# A nanobody against a MarR family transcriptional regulator

The target was a MarR family transcriptional regulator from Roseobacteraceae.

Target sequence: MNRDLHARRSAFNDVSRMRSMLFDRMIAPHGITMSQAWLLTQLFIEDDLTQSELAQRMHVGTVAVGGTLNRLEAQGLVERRTDSVDKRAKRVRLTPAAVPVGRAMARCEREINRITYGDIDEGELDAMFATLFRIRENLRAALDAGGADRAVSAPAAS

Starting nanobody, numbered sequentially along the chain: QVQLQESGGGVVGPGGSLRLACAFSGRTYLIKYMAWFRQTPGEERDFVAAISSGGGSTSYGDFVEGRFTITRDNAKNTVNLQMNFLKPEDTADYYCAALVISPGGWLEIYWGQGTQVTVSS

The predicted pose of the binder on its target:
Amino acid sequence: MNRDLHARRSAFNDVSRMRSMLFDRMIAPHGITMSQAWLLTQLFIEDDLTQSELAQRMHVGTVAVGGTLNRLEAQGLVERRTDSVDKRAKRVRLTPAAVPVGRAMARCEREINRITYGDIDEGELDAMFATLFRIRENLRAALDAGGADRAVSAPAAS
Amino acid sequence: QVQLQESGGGVVGPGGSLRLACAFSGRTYLIKYMAWFRQTPGEERDFVAAISSGGGSTSYGDFVEGRFTITRDNAKNTVNLQMNFLKPEDTADYYCAALVISPGGWLEIYWGQGTQVTVSS
Repeated sequence: MNRDLHARRSAFNDVSRMRSMLFDRMIAPHGITMSQAWLLTQLFIEDDLTQSELAQRMHVGTVAVGGTLNRLEAQGLVERRTDSVDKRAKRVRLTPAAVPVGRAMARCEREINRITYGDIDEGELDAMFATLFRIRENLRAALDAGGADRAVSAPAAS
Repeated sequence: QVQLQESGGGVVGPGGSLRLACAFSGRTYLIKYMAWFRQTPGEERDFVAAISSGGGSTSYGDFVEGRFTITRDNAKNTVNLQMNFLKPEDTADYYCAALVISPGGWLEIYWGQGTQVTVSS
């Protein structure tokens, strides 16, 4: 029991950390850091976000997002403008100059996935990810319950 | 998936013009940017131009120097590259590209087959 828990915790943390270390190494020649790439990924998924919305999606503080945005804006990869509704908020948008960086990010992700999963059977991966998605939902539900004030009863996680 | 088909490559003299076209099809709603890249033998593909899905925002590689214009026709699902004042240095294979977010949330880039542009005297 306790030996198994330590082995599982170690592996869980190691996989996440090592994938991030590989990505940071691979993306560095393309002129950005892992945190910059992670922020750009959020904007590729959904553009025109506020700094607050970016911080929420990235699970980091707004000050850290601000520092990353300053560097990205200086590189011409994003632009910021005052929100039309809330004048104290700034909206962040990608520029098309981010396209070659996005290409580099896509190449790095593909290579890291080849390294991570390339010699593992698809059926085995499918089963692992099905379980991992359930684990993620359990954690998300716990975080929501602690931070959401419980204004609405959450249903049991399935 | 996204399918891309280039056309319009050819041979032209220095100072000449060419217009490249790229027809795109498939899951086009996933496309965030359409772009052109070029490649010379022994080198990585080099960024030429990109245009946003809505067509309102463009960017160009430094070597373009105002000579190329990327445009997009969403009704026809085409993207074009007008190339003017061509130089011998512009000789390359030109590739249409689509930058998308896959259903799994990952960035992907789809490529056409390429079209050769040769600028020679």

All structures and outcomes described here came from computational prediction, and none was measured in a laboratory.

## CDR1 and CDR2 near the target's P96

The first mutant, Y33F in the binder's CDR1, was predicted to improve binding. Tyrosine had rested against the target's F44, L94, T95, P96 and V99, and phenylalanine kept the same neighbors, although the binder's W106 lost contact with the target's E109. Burying a hydroxyl without a hydrogen-bond partner is costly, so this largely nonpolar patch probably suited the plain ring better. The mutant became the incumbent, the best design so far and the parent of the next mutant.

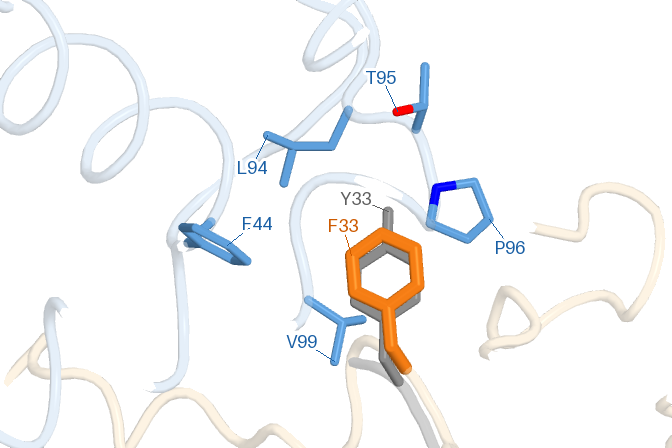
Y33F beside the target's F44, L94, T95, P96 and V99, with the old side chain in gray, the new one in orange and target residues in blue. In every panel, a dashed line is a polar contact in that particular model; the text follows the consensus of the predictions, so the two can differ.

A50P, in CDR2, was predicted to destabilize the complex severely. Alanine had fitted against the target's P96 and V99, whereas the mutant could not be placed on the target with confidence. Proline adds a ring and removes a backbone hydrogen-bond donor, and either could have disturbed a close fit. Alanine stayed.

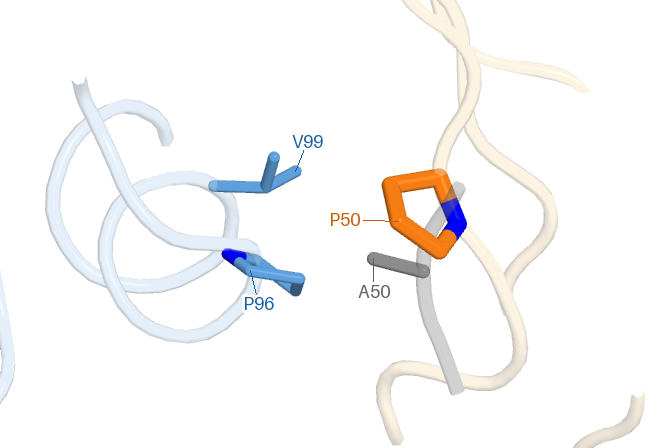
A50P with the target's P96 and V99.

The CDR2 mutation S53A left the ranking essentially unchanged. Neither side chain touched the target consistently, so the hydroxyl apparently contributed little. The binder's W106 regained its contact with the target's E109 without evident benefit, and the incumbent was kept.

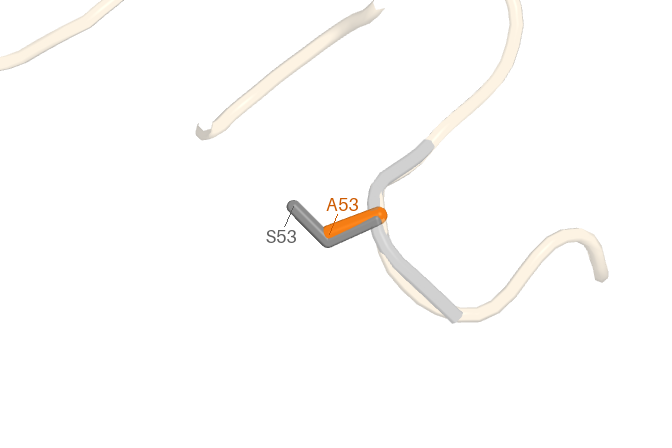
S53A, with no target residue close enough to be drawn.

A50L ranked far lower than the incumbent and was discarded. As with proline, alanine's packing against the target's P96 and V99 gave way to an uncertain binding mode. Leucine is chemically compatible with such nonpolar neighbors, which suggests that the space could hold little more than a methyl group.

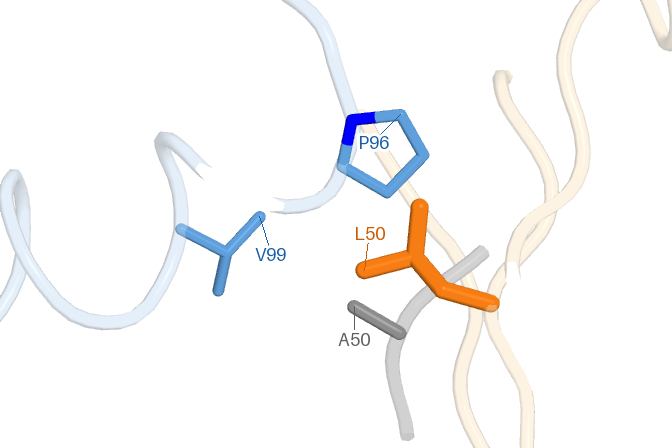
A50L with the target's P96 and V99.

Together, S52A and S57Y in CDR2 made no appreciable difference to predicted binding. Binder position 52 only grazed the target's P96 as either residue. At position 57, serine had touched P96 alone, while tyrosine also reached the target's E79, R93 and T95 and formed a hydrogen bond with E79. These largely polar contacts may have merely replaced interactions with water. Neither mutation was retained.

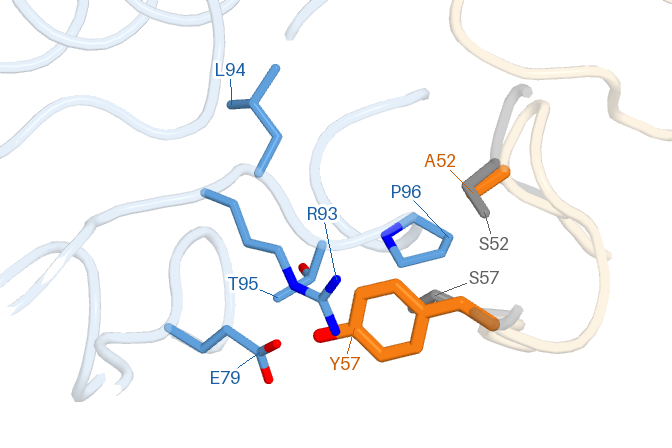
S52A and S57Y with the target's E79, R93, L94, T95 and P96.

The T58R mutant ranked level with the incumbent, which stayed in place. This CDR2 residue skimmed the target's P96 both before and after the mutation, and the long, positively charged arginine found no partner on the target.

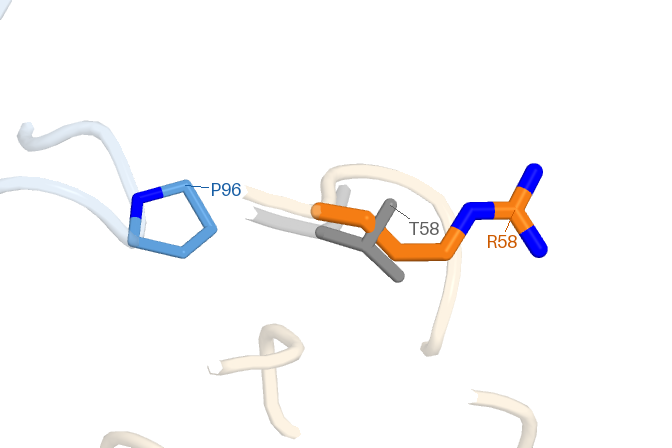
T58R near the target's P96.

## CDR3 and position 59 of CDR2

G105Y, in CDR3, was predicted to stabilize the complex and became the incumbent. Glycine had lain just within reach of the target's T41 and I45, and tyrosine made similarly faint contact with its F44 and I45. Elsewhere, the binder's K32 gained a salt bridge to the target's D47, and the binder's W106 settled against the target's T41. Since the new ring touched so little, the benefit may have been indirect: replacing a flexible glycine can restrict a loop and reposition its neighbors.

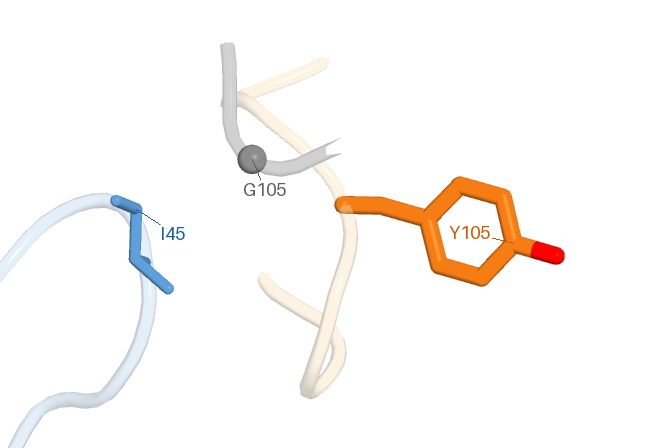
G105Y beside the target's I45.

S59W, in CDR2, was predicted to impair binding greatly. Serine had sat against the target's P96 and A97. Tryptophan kept P96 and hydrogen-bonded to the target's E79, but the nanobody shifted, separating its F33, F37 and F47 from the target's L94, R103 and V99, respectively. The bulky ring seems to have won a local bond at the expense of packing across the interface. It was rejected.

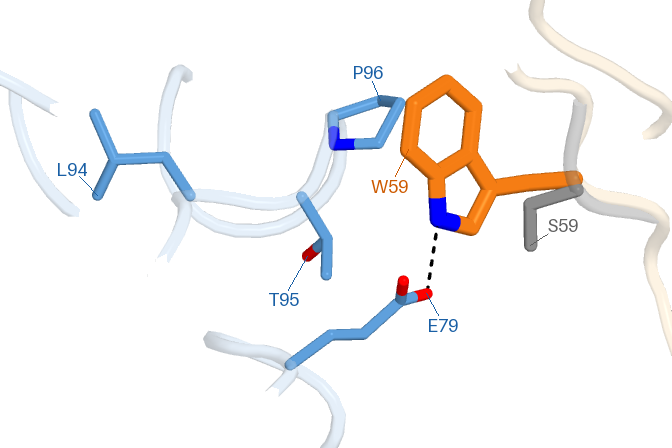
S59W with the target's E79, L94, T95 and P96, the old binder overlaid on the new pose.

The CDR3 double mutant I101M and I109M ranked higher and was carried forward. Each methionine kept the partners of the isoleucine it replaced: the target's F44 and I45 for position 101, and its R103 for position 109. The binder's K32 left the target's D47 to lie against F44 and hydrogen-bond to its backbone, and the binder's F33 renewed its contact with that same residue. An unfavorable approach between the binder's R45 and the target's R103, both positive, also disappeared. Flexible, unbranched methionine may have allowed a closer fit, but neither mutation was tested alone, so the credit could not be divided.

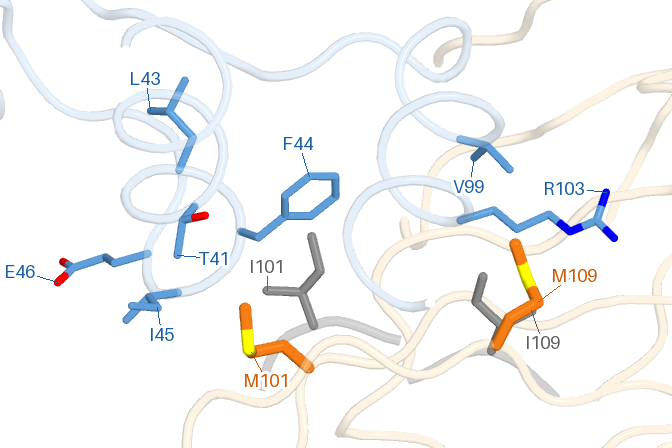
I101M and I109M with target residues including F44, I45, V99 and R103.

With S59A, the predicted stability of the complex held steady. Alanine lay against the target's P96 and A97 just as serine had. Set beside the tryptophan result, this suggested that small size mattered more here than the hydroxyl. The incumbent kept its serine.

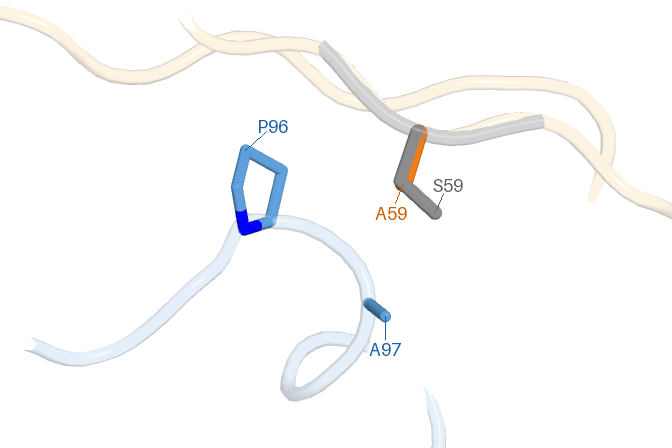
S59A with the target's P96 and A97.

## CDR1 and the loop contacts near the target's I45

Y29D, in CDR1, neither raised nor lowered the ranking appreciably and was not adopted. Neither the aromatic ring nor the acid made a lasting contact with the target, which probably explains why so large a chemical change passed unnoticed.

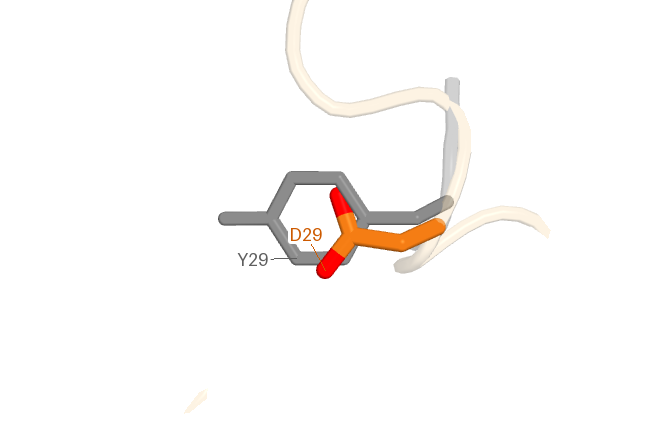
Y29D, with no target residue near enough to be shown.

Y105F was predicted to leave binding much as it was. In the current incumbent, the binder's Y105 rested on the target's I45, and phenylalanine did likewise. The hydroxyl therefore seemed dispensable, but removing it offered no advantage, and tyrosine remained.

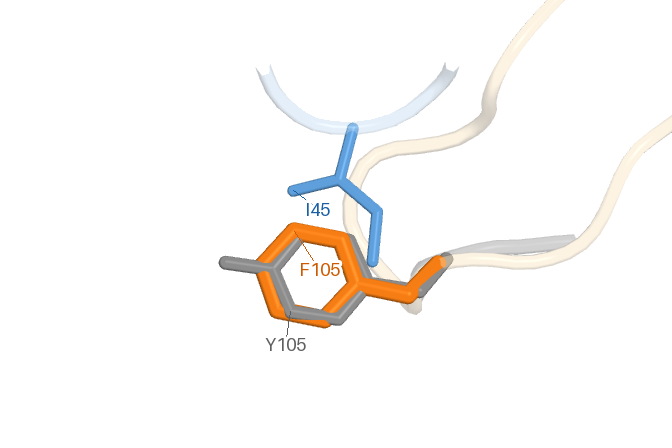
Y105F against the target's I45.

Combining K32R in CDR1 with Y105H in CDR3 produced a mutant that ranked alongside the incumbent. Arginine reproduced lysine's packing on the target's F44 and its hydrogen bond to that residue's backbone, as a long, basic side chain might. Histidine took over the contact with the target's I45. Both appeared to be workable substitutes, though neither was carried forward.

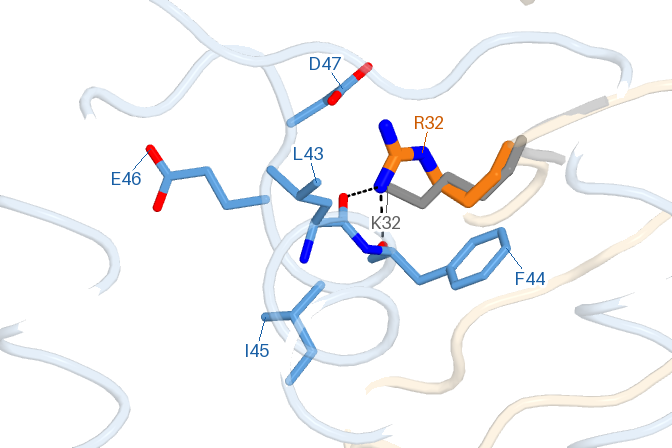
K32R with the target's L43, F44, I45, E46 and D47.

## The CDR2 and CDR3 sides of the interface

S57P had no clear effect on the predicted stability of the complex and was set aside. Proline touched the target's P96 as serine had. Unlike binder position 50, this part of CDR2 apparently had both the room and the backbone geometry to accept it.

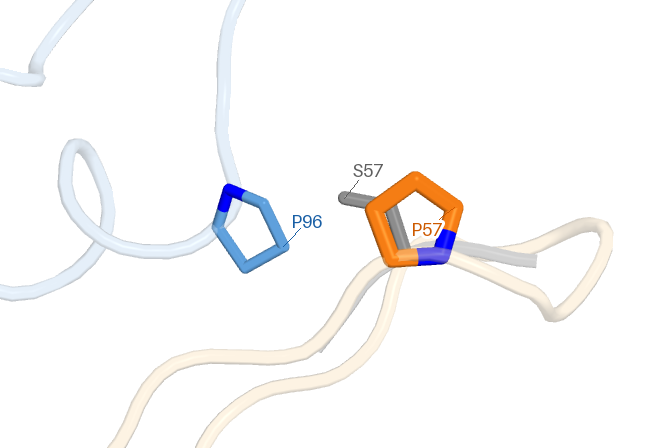
S57P beside the target's P96.

The paired CDR3 mutations Y105D and L107E were predicted to impair binding. Aspartate lost tyrosine's hold on the target's I45. Leucine had nestled among the target's F44, G102, M105 and A106, of which glutamate retained only G102. The binder's K32 and F33 also let go of the target's F44. Some contacts appeared in exchange, between the binder's K32 and the target's D47 and between the binder's W106 and the target's T41 and M105. Placing a charge in leucine's nonpolar site was a plausible cause of the decline, although the pair did not isolate it. Both mutations were dropped.

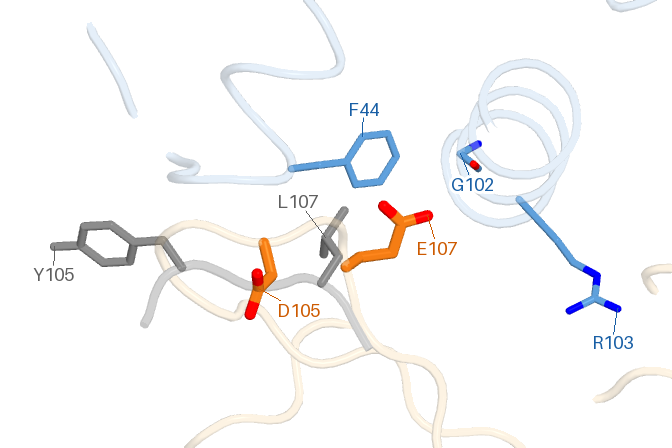
Y105D and L107E with the target's F44, G102 and R103, the old binder overlaid on the new pose.

On its own, Y105E ranked about equally with the incumbent and did not replace it. Glutamate still reached the target's I45, presumably through the nonpolar part of its side chain, so position 105 required no aromatic ring and could bear a negative charge. This cast more suspicion on L107E in the preceding mutant, without clearing the shorter aspartate.

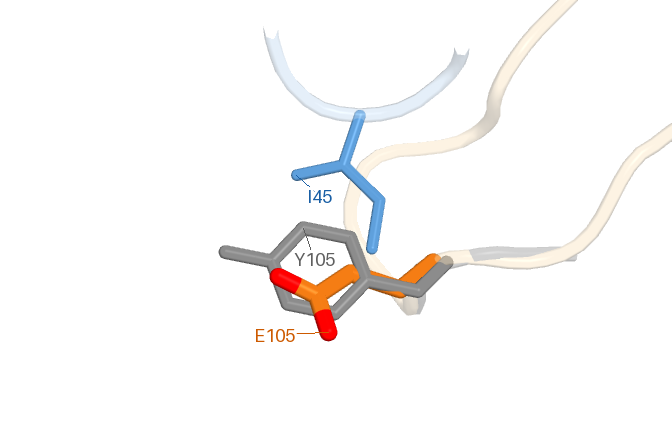
Y105E against the target's I45.

M109W, in CDR3, was predicted to destabilize the complex substantially. Tryptophan kept methionine's contact with the target's R103 and added one with its V99. However, the binder's K32 and F33 both lost the target's F44, and K32 returned to its salt bridge with the target's D47. The rigid ring may have acted as a wedge, loosening the fit some distance away. Methionine was retained.

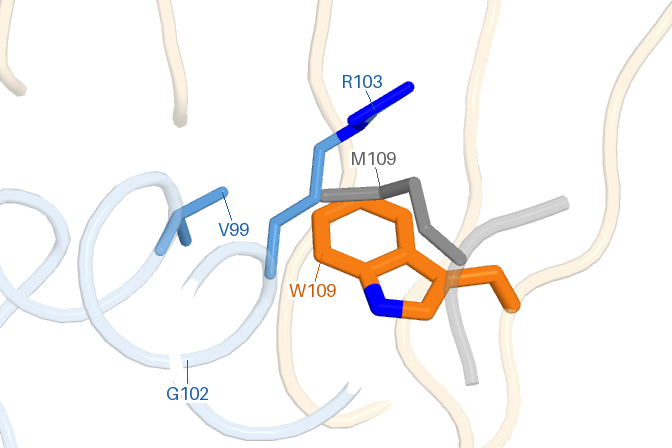
M109W with the target's V99, G102 and R103.

S57K left predicted binding about where it stood. Lysine preserved serine's contact with the target's P96 and added a salt bridge to its E79. An ion pair at the edge of an interface competes with water, which may explain why it brought no more than tyrosine's hydrogen bond had. The incumbent stood.

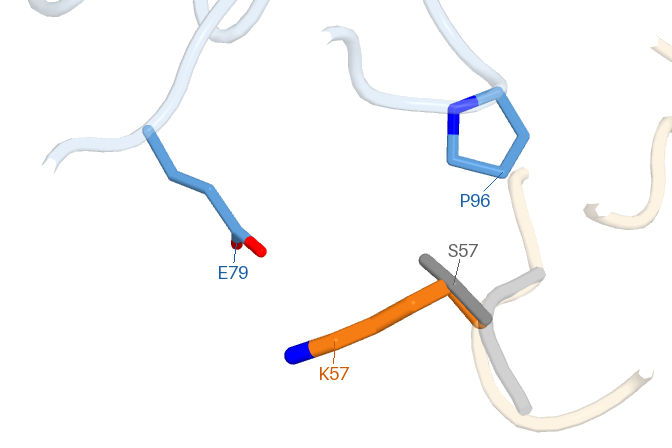
S57K with the target's E79 and P96.

## What the target favors

The best design carried Y33F, I101M, G105Y and I109M. It ranked far higher than the starting nanobody, and its interface was predicted with confidence.

Final sequence: QVQLQESGGGVVGPGGSLRLACAFSGRTYLIKFMAWFRQTPGEERDFVAAISSGGGSTSYGDFVEGRFTITRDNAKNTVNLQMNFLKPEDTADYYCAALVMSPGYWLEMYWGQGTQVTVSS

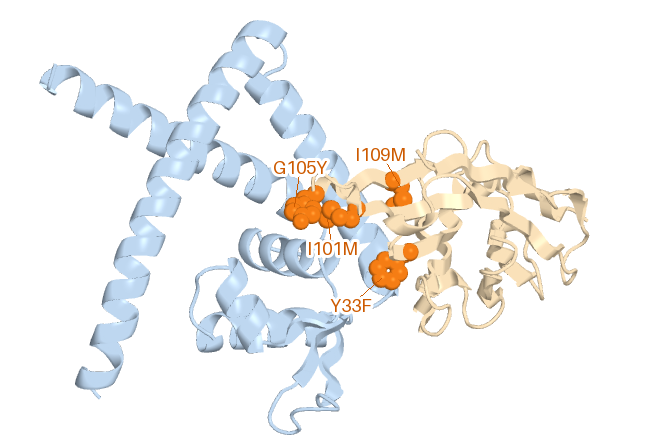
The final complex, with the target in pale blue, the binder in pale orange and side chains that differ from the start as orange spheres.

The predictions favored close, nonpolar packing on a mostly helical surface, around the target's F44, I45, P96 and V99. At binder position 33, phenylalanine was preferred to tyrosine. The binder's L99, M101 and L107 joined it around the target's F44, while a long, basic residue at binder position 32 bonded to the F44 backbone. Methionines at binder positions 101 and 109 were favored as a pair. Position 105 did better with tyrosine than glycine, but phenylalanine, histidine and glutamate also served, each touching the target's I45.

The nanobody's framework supplied much of the rest. Its F37, F47 and W111 together covered the target's V99, P100 and R103, its E44 formed salt bridges with the target's R103 and R107, and its R45 made a backbone hydrogen bond with R103. These residues were never mutated, so their importance was inferred from contacts alone.

The predictions also favored keeping alanine at binder position 50 and a small residue at 59, both facing the target's P96. They argued against proline or leucine at 50, tryptophan at 59 or 109, and the two acids together at 105 and 107. Binder positions 29, 52, 53, 57 and 58 tolerated the mutations tried without gaining from them. New bonds to the target's E79 brought no predicted advantage, and no added contact made up for losing the packing around the target's F44 and V99.